# Design review: a two-helix minibinder for inhibitor of growth family member 3

The binder covers a long, helical face of inhibitor of growth family member 3 (ING3), where aliphatic and aromatic side chains are interspersed with charged ones. It is a 93-residue minibinder whose two helices, joined by a short loop, lie along that face.

Target sequence: MLYLEDYLEMIEQLPMDLRDRFTEMREMDLQVQNAMDQLEQRVSEFFMNAKKNKPEWREEQMTSIKKDYYKALEDADEKVQLANQIYDLFSHRSQKSITK

Starting binder sequence: MILELLKEALELIKSARKTEKRIVNLFEEIAENADDDEKEPLLKKVKNLKKDSKKLFNKAEDAQKEVLKIVTTITRRRRRRRREEEEEEEEEE

In silico complex, binder last:
Amino acid sequence: MLYLEDYLEMIEQLPMDLRDRFTEMREMDLQVQNAMDQLEQRVSEFFMNAKKNKPEWREEQMTSIKKDYYKALEDADEKVQLANQIYDLFSHRSQKSITK
Amino acid sequence: MILELLKEALELIKSARKTEKRIVNLFEEIAENADDDEKEPLLKKVKNLKKDSKKLFNKAEDAQKEVLKIVTTITRRRRRRRREEEEEEEEEE
């Protein structure tokens, strides 16, 4: 408890840094959400039109749709990395300062 | 406590990422194996998993906003206290 207050006293810029990092995470999540919404629509359209088109078209669309899903997962991985960095910021500075 | 809230947020975001991977795996299953009759239940599962992922991230964001609120309050109190101490020193001179 006292060590937490001392930690926060040493980092007066922390509220702005946290706000910036949380905003970045929200923006990344919005990018993932938008990508998932667009892909859900593409998948729905794919099934509506699959029988009307040649097998080559269907395979090209599925490959493109998979590529878009994996790109959205890259954005999701960046969210996790940023969340871990924020946790490490508090954990490492507080723990290392106390123990050493 | 701040560290507990940040840990909670991190674990929720990891869970959201796992849910998003499950969505991709379902899409791959749809593409490779499902005929037209079997695709609608899988697409509905995708929609439900999407809702789950969004809920998990929103819960993580709630924990993060609480951290920001706590840190902001502590910082404002320290600045006000420092200003008051400076004013007292000037008055005594």

Structures and binding outcomes alike come from computation, so they are plausible estimates and not measurements. Each candidate makes one edit to the parent, the best design up to that point, and is compared with it.

## Helix 1 and the connecting loop

The candidate with isoleucine in place of Leu10, in the binder's first helix, is predicted to bind as well as the parent. Both isomers lie against the target's Ala83, Asn84 and Tyr87, so the position appears to accept either branching pattern. A few contacts form elsewhere, including binder Lys14 with target Val80, to no net advantage. Leu10 stays.

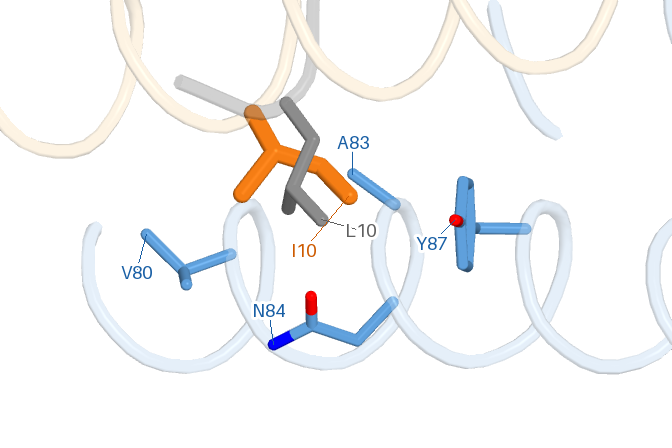
Isoleucine (orange) in place of binder Leu10 (gray), with the target's Val80, Ala83, Asn84 and Tyr87 (blue). Here and below, any dashes link polar atoms that lie close in one sampled model; the text goes by what most predictions agree on, which may be fewer bonds.

With threonine in place of Glu32, late in helix 1, the predicted affinity is about the same. The glutamate has no steady partner, and threonine only grazes the target's Met62. Elsewhere, binder Ile23 and Val24 reach target Met36 while binder Glu28 loses its hydrogen bond to target Tyr70. The edit is not kept.

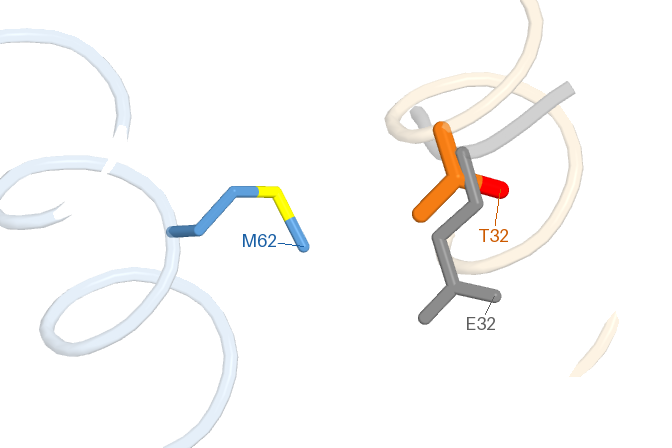
Threonine in place of binder Glu32 near the target's Met62, with the old binder laid onto the new pose.

Modelling glutamate in place of the binder's loop residue Asp36 suggests unchanged binding. Neither acid holds a steady contact with the target, so the extra methylene preserves the charge without finding a partner. The parent stands.

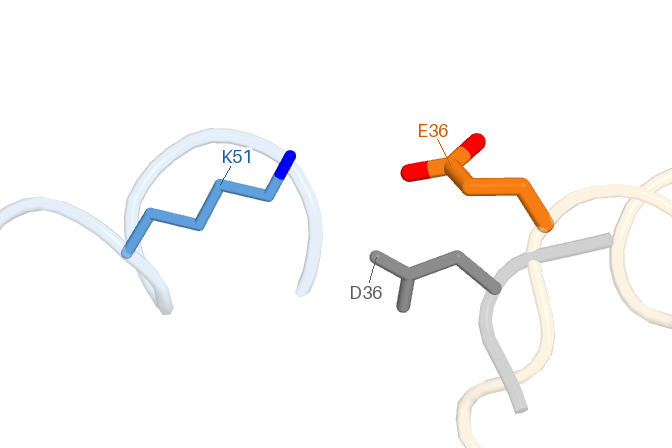
Glutamate in place of binder Asp36, shown with the target's Lys51.

## Helix 2 opposite the target's Asp37 and Glu40

For tyrosine in place of Lys50, in the binder's second helix, the predicted change in binding is a decrease. The lysine rests against target Met36 and forms salt bridges with Asp37 and Glu40. Tyrosine touches all three and hydrogen-bonds to Asp37, but it is neutral. The likely lesson is that covering two carboxylates does not replace pairing them with a positive charge. The edit is dropped.

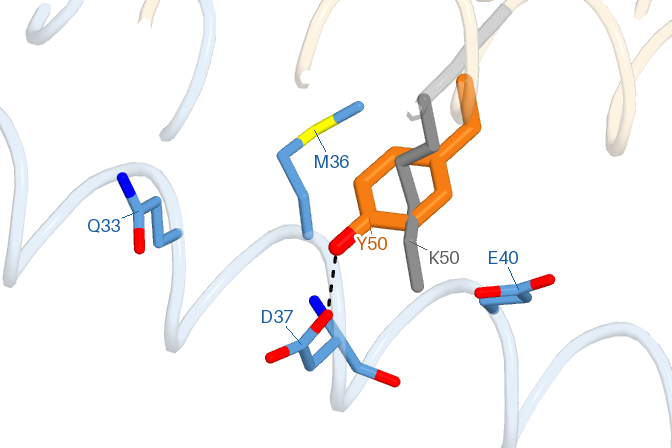
Tyrosine in place of binder Lys50, with the target's Gln33, Met36, Asp37 and Glu40.

The candidate with valine in place of Lys50 is predicted to be a worse binder than the parent. This short side chain hardly reaches the target's Met36 and Glu40, and both salt bridges go. Binder Lys54 picks up target Asp37, but binder Glu20 loses its bridge to target Lys79. A large and a small neutral residue both fall short, which points to the charge as the useful feature. Lys50 stays.

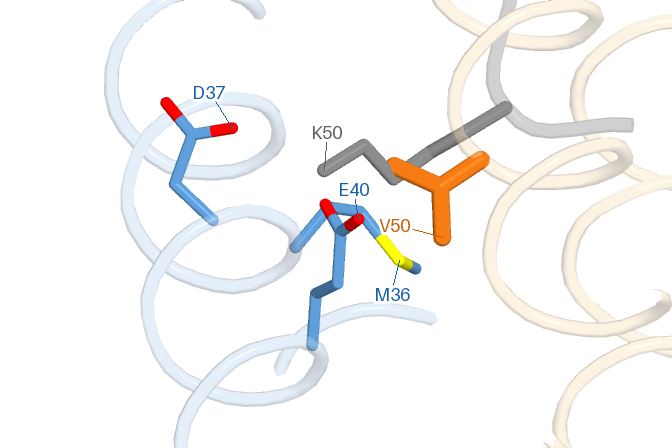
Valine in place of binder Lys50, with the target's Met36, Asp37 and Glu40.

## Along helix 1

With phenylalanine in place of binder Leu10, the predicted affinity is lower. The ring keeps the target's Ala83 and Asn84 but gives up Tyr87. Since isoleucine is tolerated here, the site probably suits a compact aliphatic group better than a broad, rigid ring. The edit is not kept.

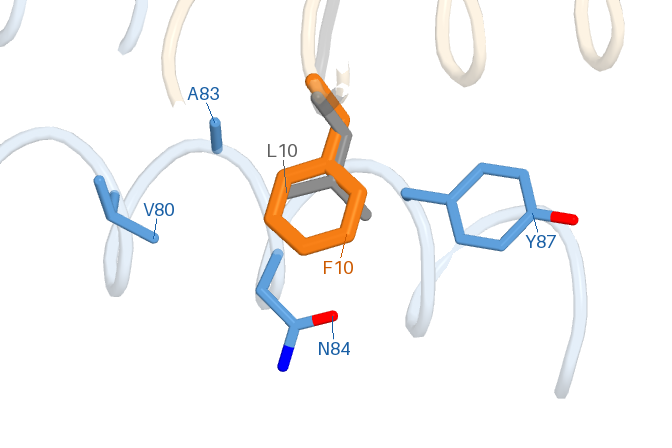
Phenylalanine in place of binder Leu10, with the target's Val80, Ala83, Asn84 and Tyr87.

Modelling tyrosine in place of Lys14, one turn farther along the binder helix, suggests little change in binding. Lysine only brushes the target's Val80, whereas tyrosine settles against it. At the same time binder Leu43 loses target Phe47, and the added nonpolar contact yields no overall gain. The parent is unchanged.

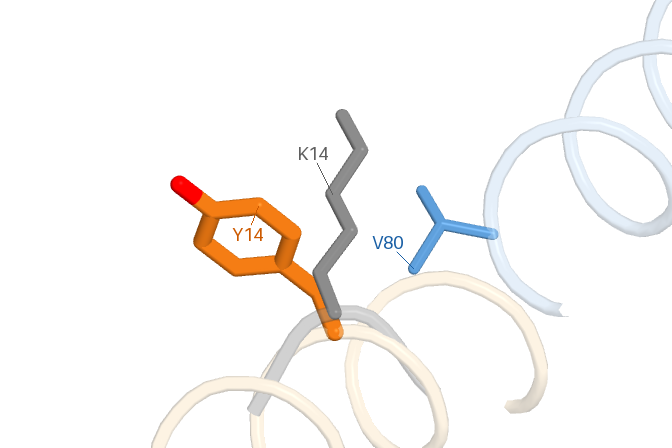
Tyrosine in place of binder Lys14, beside the target's Val80.

For leucine in place of Glu20, midway along helix 1, the predicted change in binding is a large decrease. In the parent, the glutamate lies against target Met36 and forms a salt bridge with Lys79, although it is also close to the like-charged Asp29. Leucine might seem a way to relieve that repulsion, but the candidate cannot be placed on the target with any confidence, so it has no new contacts to interpret. The pairing with Lys79 plausibly helps fix the binder's position and outweighs the nearby acid. Glu20 stays.

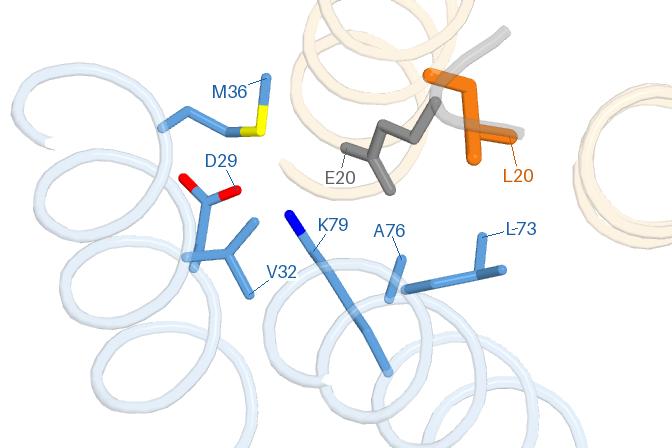
Leucine in place of binder Glu20, with the target's Asp29, Val32, Met36, Leu73, Ala76 and Lys79.

## The flanks, at the target's Glu40, Tyr87 and Phe90

The candidate with valine in place of Lys47, in helix 2, is predicted to match the parent. The lysine lies against the target's Glu40 without forming a salt bridge, and valine scarcely touches it. That may be why the charge is dispensable here although it matters at binder position 50, one turn away. The edit is not carried forward.

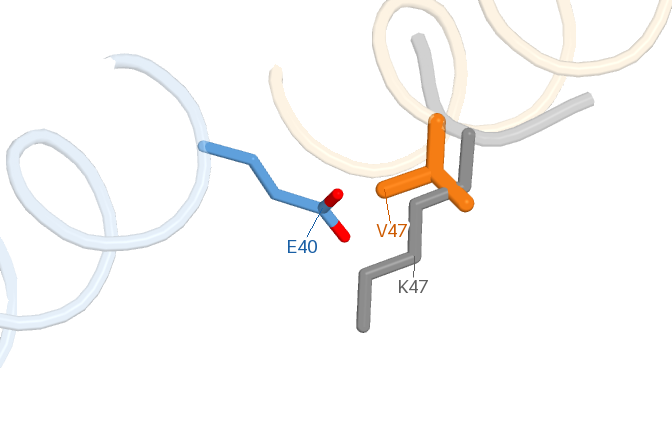
Valine in place of binder Lys47, near the target's Glu40.

With tyrosine in place of Lys7, early in helix 1, the expected affinity is about the same. Either side chain rests on the target's Tyr87. The hydrocarbon stem of lysine presumably covers that ring well enough that a second aromatic adds little. Lys7 stays.

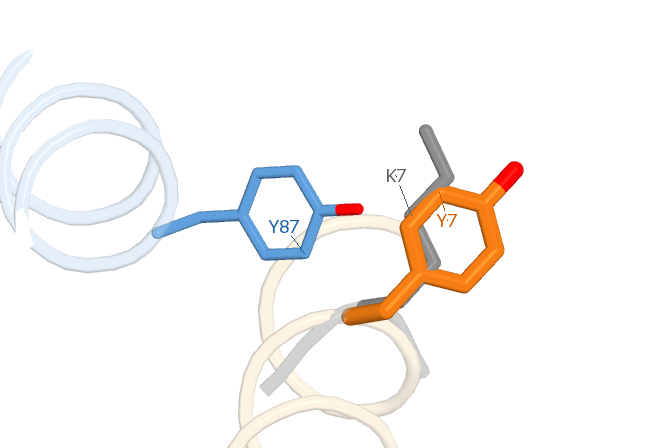
Tyrosine in place of binder Lys7, beside the target's Tyr87.

Modelling threonine in place of Ile2, at the start of the binder, suggests unchanged binding. Threonine is smaller and more polar but shares isoleucine's branching, and it keeps the contact with target Phe90. Binder Leu10 slips off target Tyr87 at no evident cost, so losing that contact is unlikely to be the whole explanation for the phenylalanine result at position 10. The parent stands.

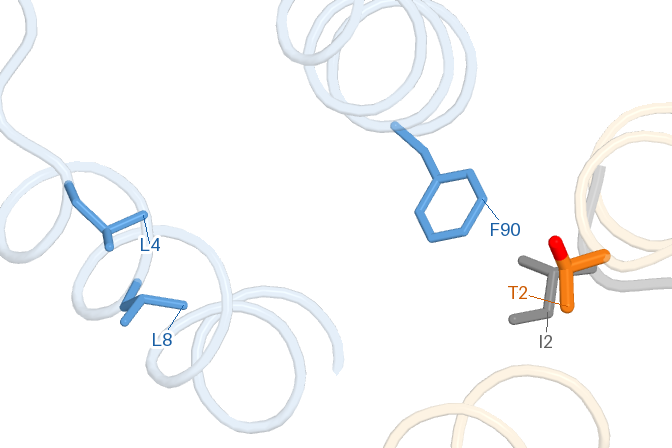
Threonine in place of binder Ile2, with the target's Leu4, Leu8 and Phe90.

## Around the target's Met25 and Glu40

For valine in place of Ile13, in helix 1, the predicted change in binding is an increase. Isoleucine contacts the target's Met25, Lys79 and Val80. Valine, one carbon smaller, keeps Lys79 and Val80 and trades Met25 for Ala83. Farther away, binder Ile23 gains target Met36, while binder Glu28, Leu43 and Leu68 lose target Tyr70, Phe47 and Arg19, respectively. The smaller side chain may let the helix seat more comfortably, though the contacts alone do not establish why. This candidate becomes the parent.

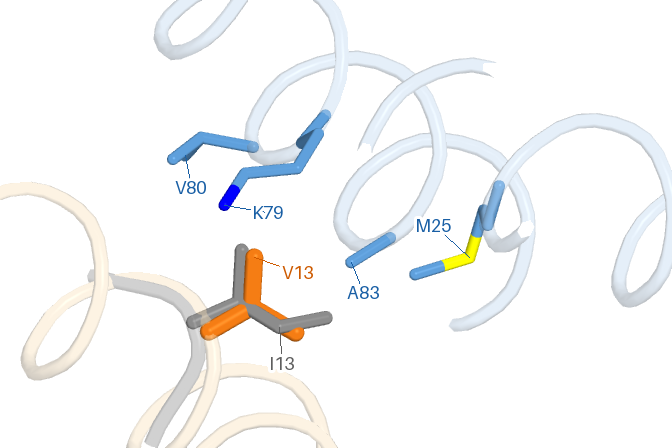
Valine in place of binder Ile13, with the target's Met25, Lys79, Val80 and Ala83.

The candidate with methionine in place of Phe57, in helix 2, is predicted to bind as well as the new parent. The ring spans the target's Met25, Arg26, Asp29 and Lys79, while methionine retains only Asp29 and Lys79. A flexible nonpolar chain seems to suffice despite its smaller footprint. Phe57 stays.

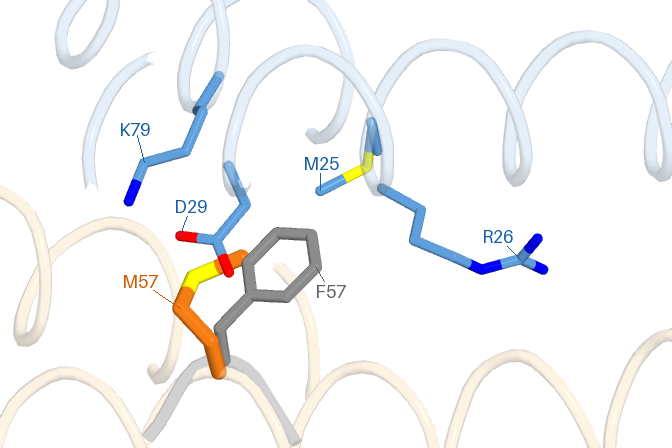
Methionine in place of binder Phe57, with the target's Met25, Arg26, Asp29 and Lys79.

With arginine in place of binder Lys47, the predicted affinity is essentially the same. In this parent the lysine only skims the target's Glu40, and arginine reaches it to form a salt bridge. Solvent competition may blunt the value of that pair. With valine also neutral, position 47 appears to matter little, and the edit is not kept.

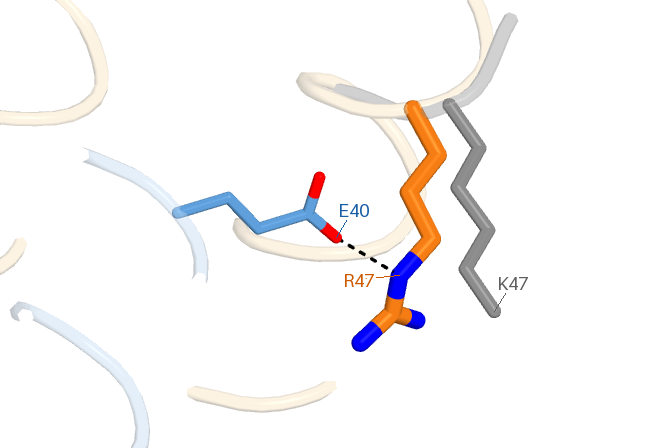
Arginine in place of binder Lys47, beside the target's Glu40.

Modelling asparagine in place of Gln64, in helix 2, suggests binding much like the parent's. The shorter amide keeps the target's Phe22 and lets go of Met25, a contact that appears expendable. Gln64 stays.

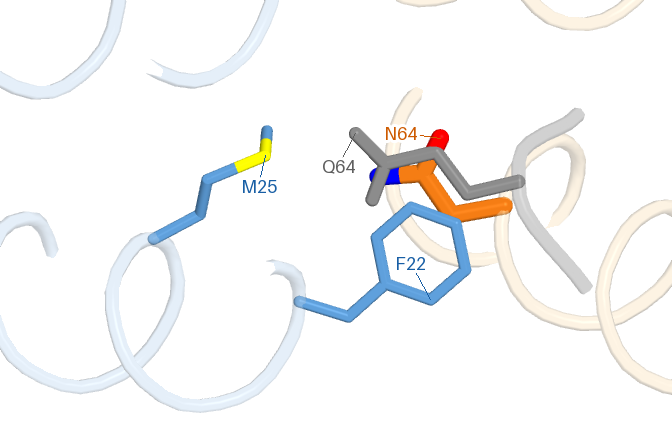
Asparagine in place of binder Gln64, with the target's Phe22 and Met25.

## The two ends of helix 1 and the loop

For methionine in place of Glu28, late in helix 1, the predicted change in binding is an increase. In the parent, the glutamate lies against the target's Tyr69 and has a backbone hydrogen bond to it. Methionine loses that bond but contacts both Tyr69 and Ile65, and binder Asn25 now hydrogen-bonds to Tyr69. Binder Val13 also gains target Met25 and binder Val24 gains target Leu39, while binder Gln64 loses Met25. A flexible nonpolar chain probably suits this hydrophobic patch better than a carboxylate with no charged partner. This candidate, which retains Val13, becomes the parent.

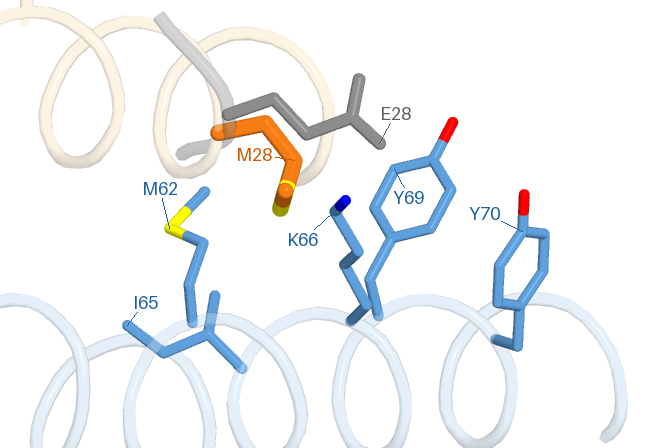
Methionine in place of binder Glu28, with the target's Met62, Ile65, Lys66, Tyr69 and Tyr70.

The candidate with valine in place of Leu3, near the binder's N terminus, is predicted to be as good a binder as the parent. Valine still reaches the target's Tyr87 and Phe90, so leucine's extra length seems unnecessary. Elsewhere, binder Leu68 and Thr75 gain target Phe22 and Pro15, and binder Asp37 loses its salt bridge to target Lys51. Leu3 stays.

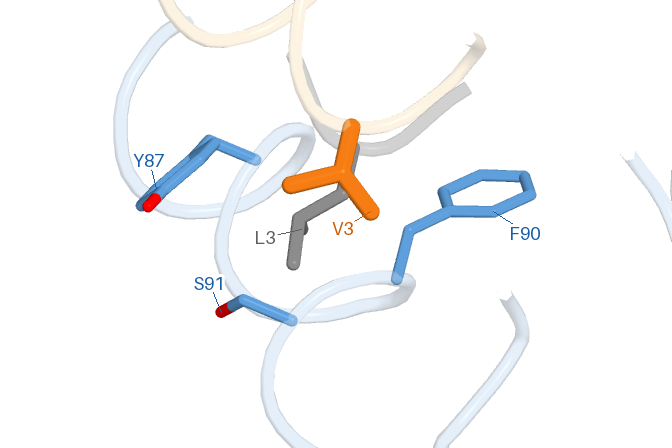
Valine in place of binder Leu3, with the target's Tyr87, Phe90 and Ser91.

With leucine in place of the binder's loop residue Asp37, the predicted affinity is about the same. The salt bridge to target Lys51 disappears, and leucine makes only glancing contact with target Phe47. Binder Thr75 gains target Pro15. The loop's ion pair appears to contribute little, and the edit is not kept.

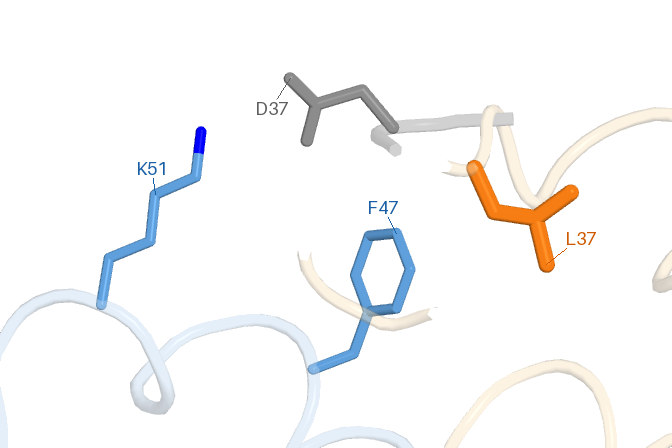
Leucine in place of binder Asp37, with the target's Phe47 and Lys51.

## The whole interface

The best design carries valine in place of Ile13 and methionine in place of Glu28. It is predicted to bind far better than the starting design, and its interface is modelled with confidence.

Final binder sequence: MILELLKEALELVKSARKTEKRIVNLFMEIAENADDDEKEPLLKKVKNLKKDSKKLFNKAEDAQKEVLKIVTTITRRRRRRRREEEEEEEEEE

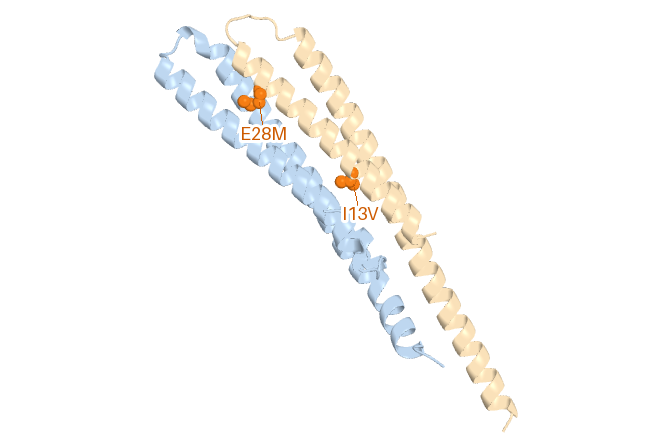
The final complex, with the target in pale blue, the binder in pale orange and the side chains that differ from the start as orange spheres.

The predictions favor a binder that lays well-fitted nonpolar side chains along helix 1. Position 10 prefers leucine or isoleucine to phenylalanine against the target's Ala83, Asn84 and Tyr87. Position 13 prefers valine to isoleucine among the target's Met25, Lys79, Val80 and Ala83. Position 28 prefers methionine to glutamate over the target's Ile65 and Tyr69. Each of the two retained edits improves predicted binding when introduced, though methionine is examined only with Val13 present.

The predictions also favor two particular charges. Binder Glu20 pairs with target Lys79, and replacing it with leucine is the costliest edit tried. Binder Lys50 faces the target's acidic Asp37 and Glu40, and keeps its bridge to Glu40 in the final model. Other salt bridges, from binder Arg17 to target Asp77 and binder Glu61 to target Arg26, persist in that model but are untested.

Binder positions 2, 3, 7, 14, 32, 36, 37, 47, 57 and 64 tolerate the replacements tried, and a new contact or salt bridge there does not by itself raise the computed affinity. On these predictions, the things to avoid are neutral side chains at 20 and 50, an aromatic ring at 10, extra bulk at 13 and an unpaired acid at 28.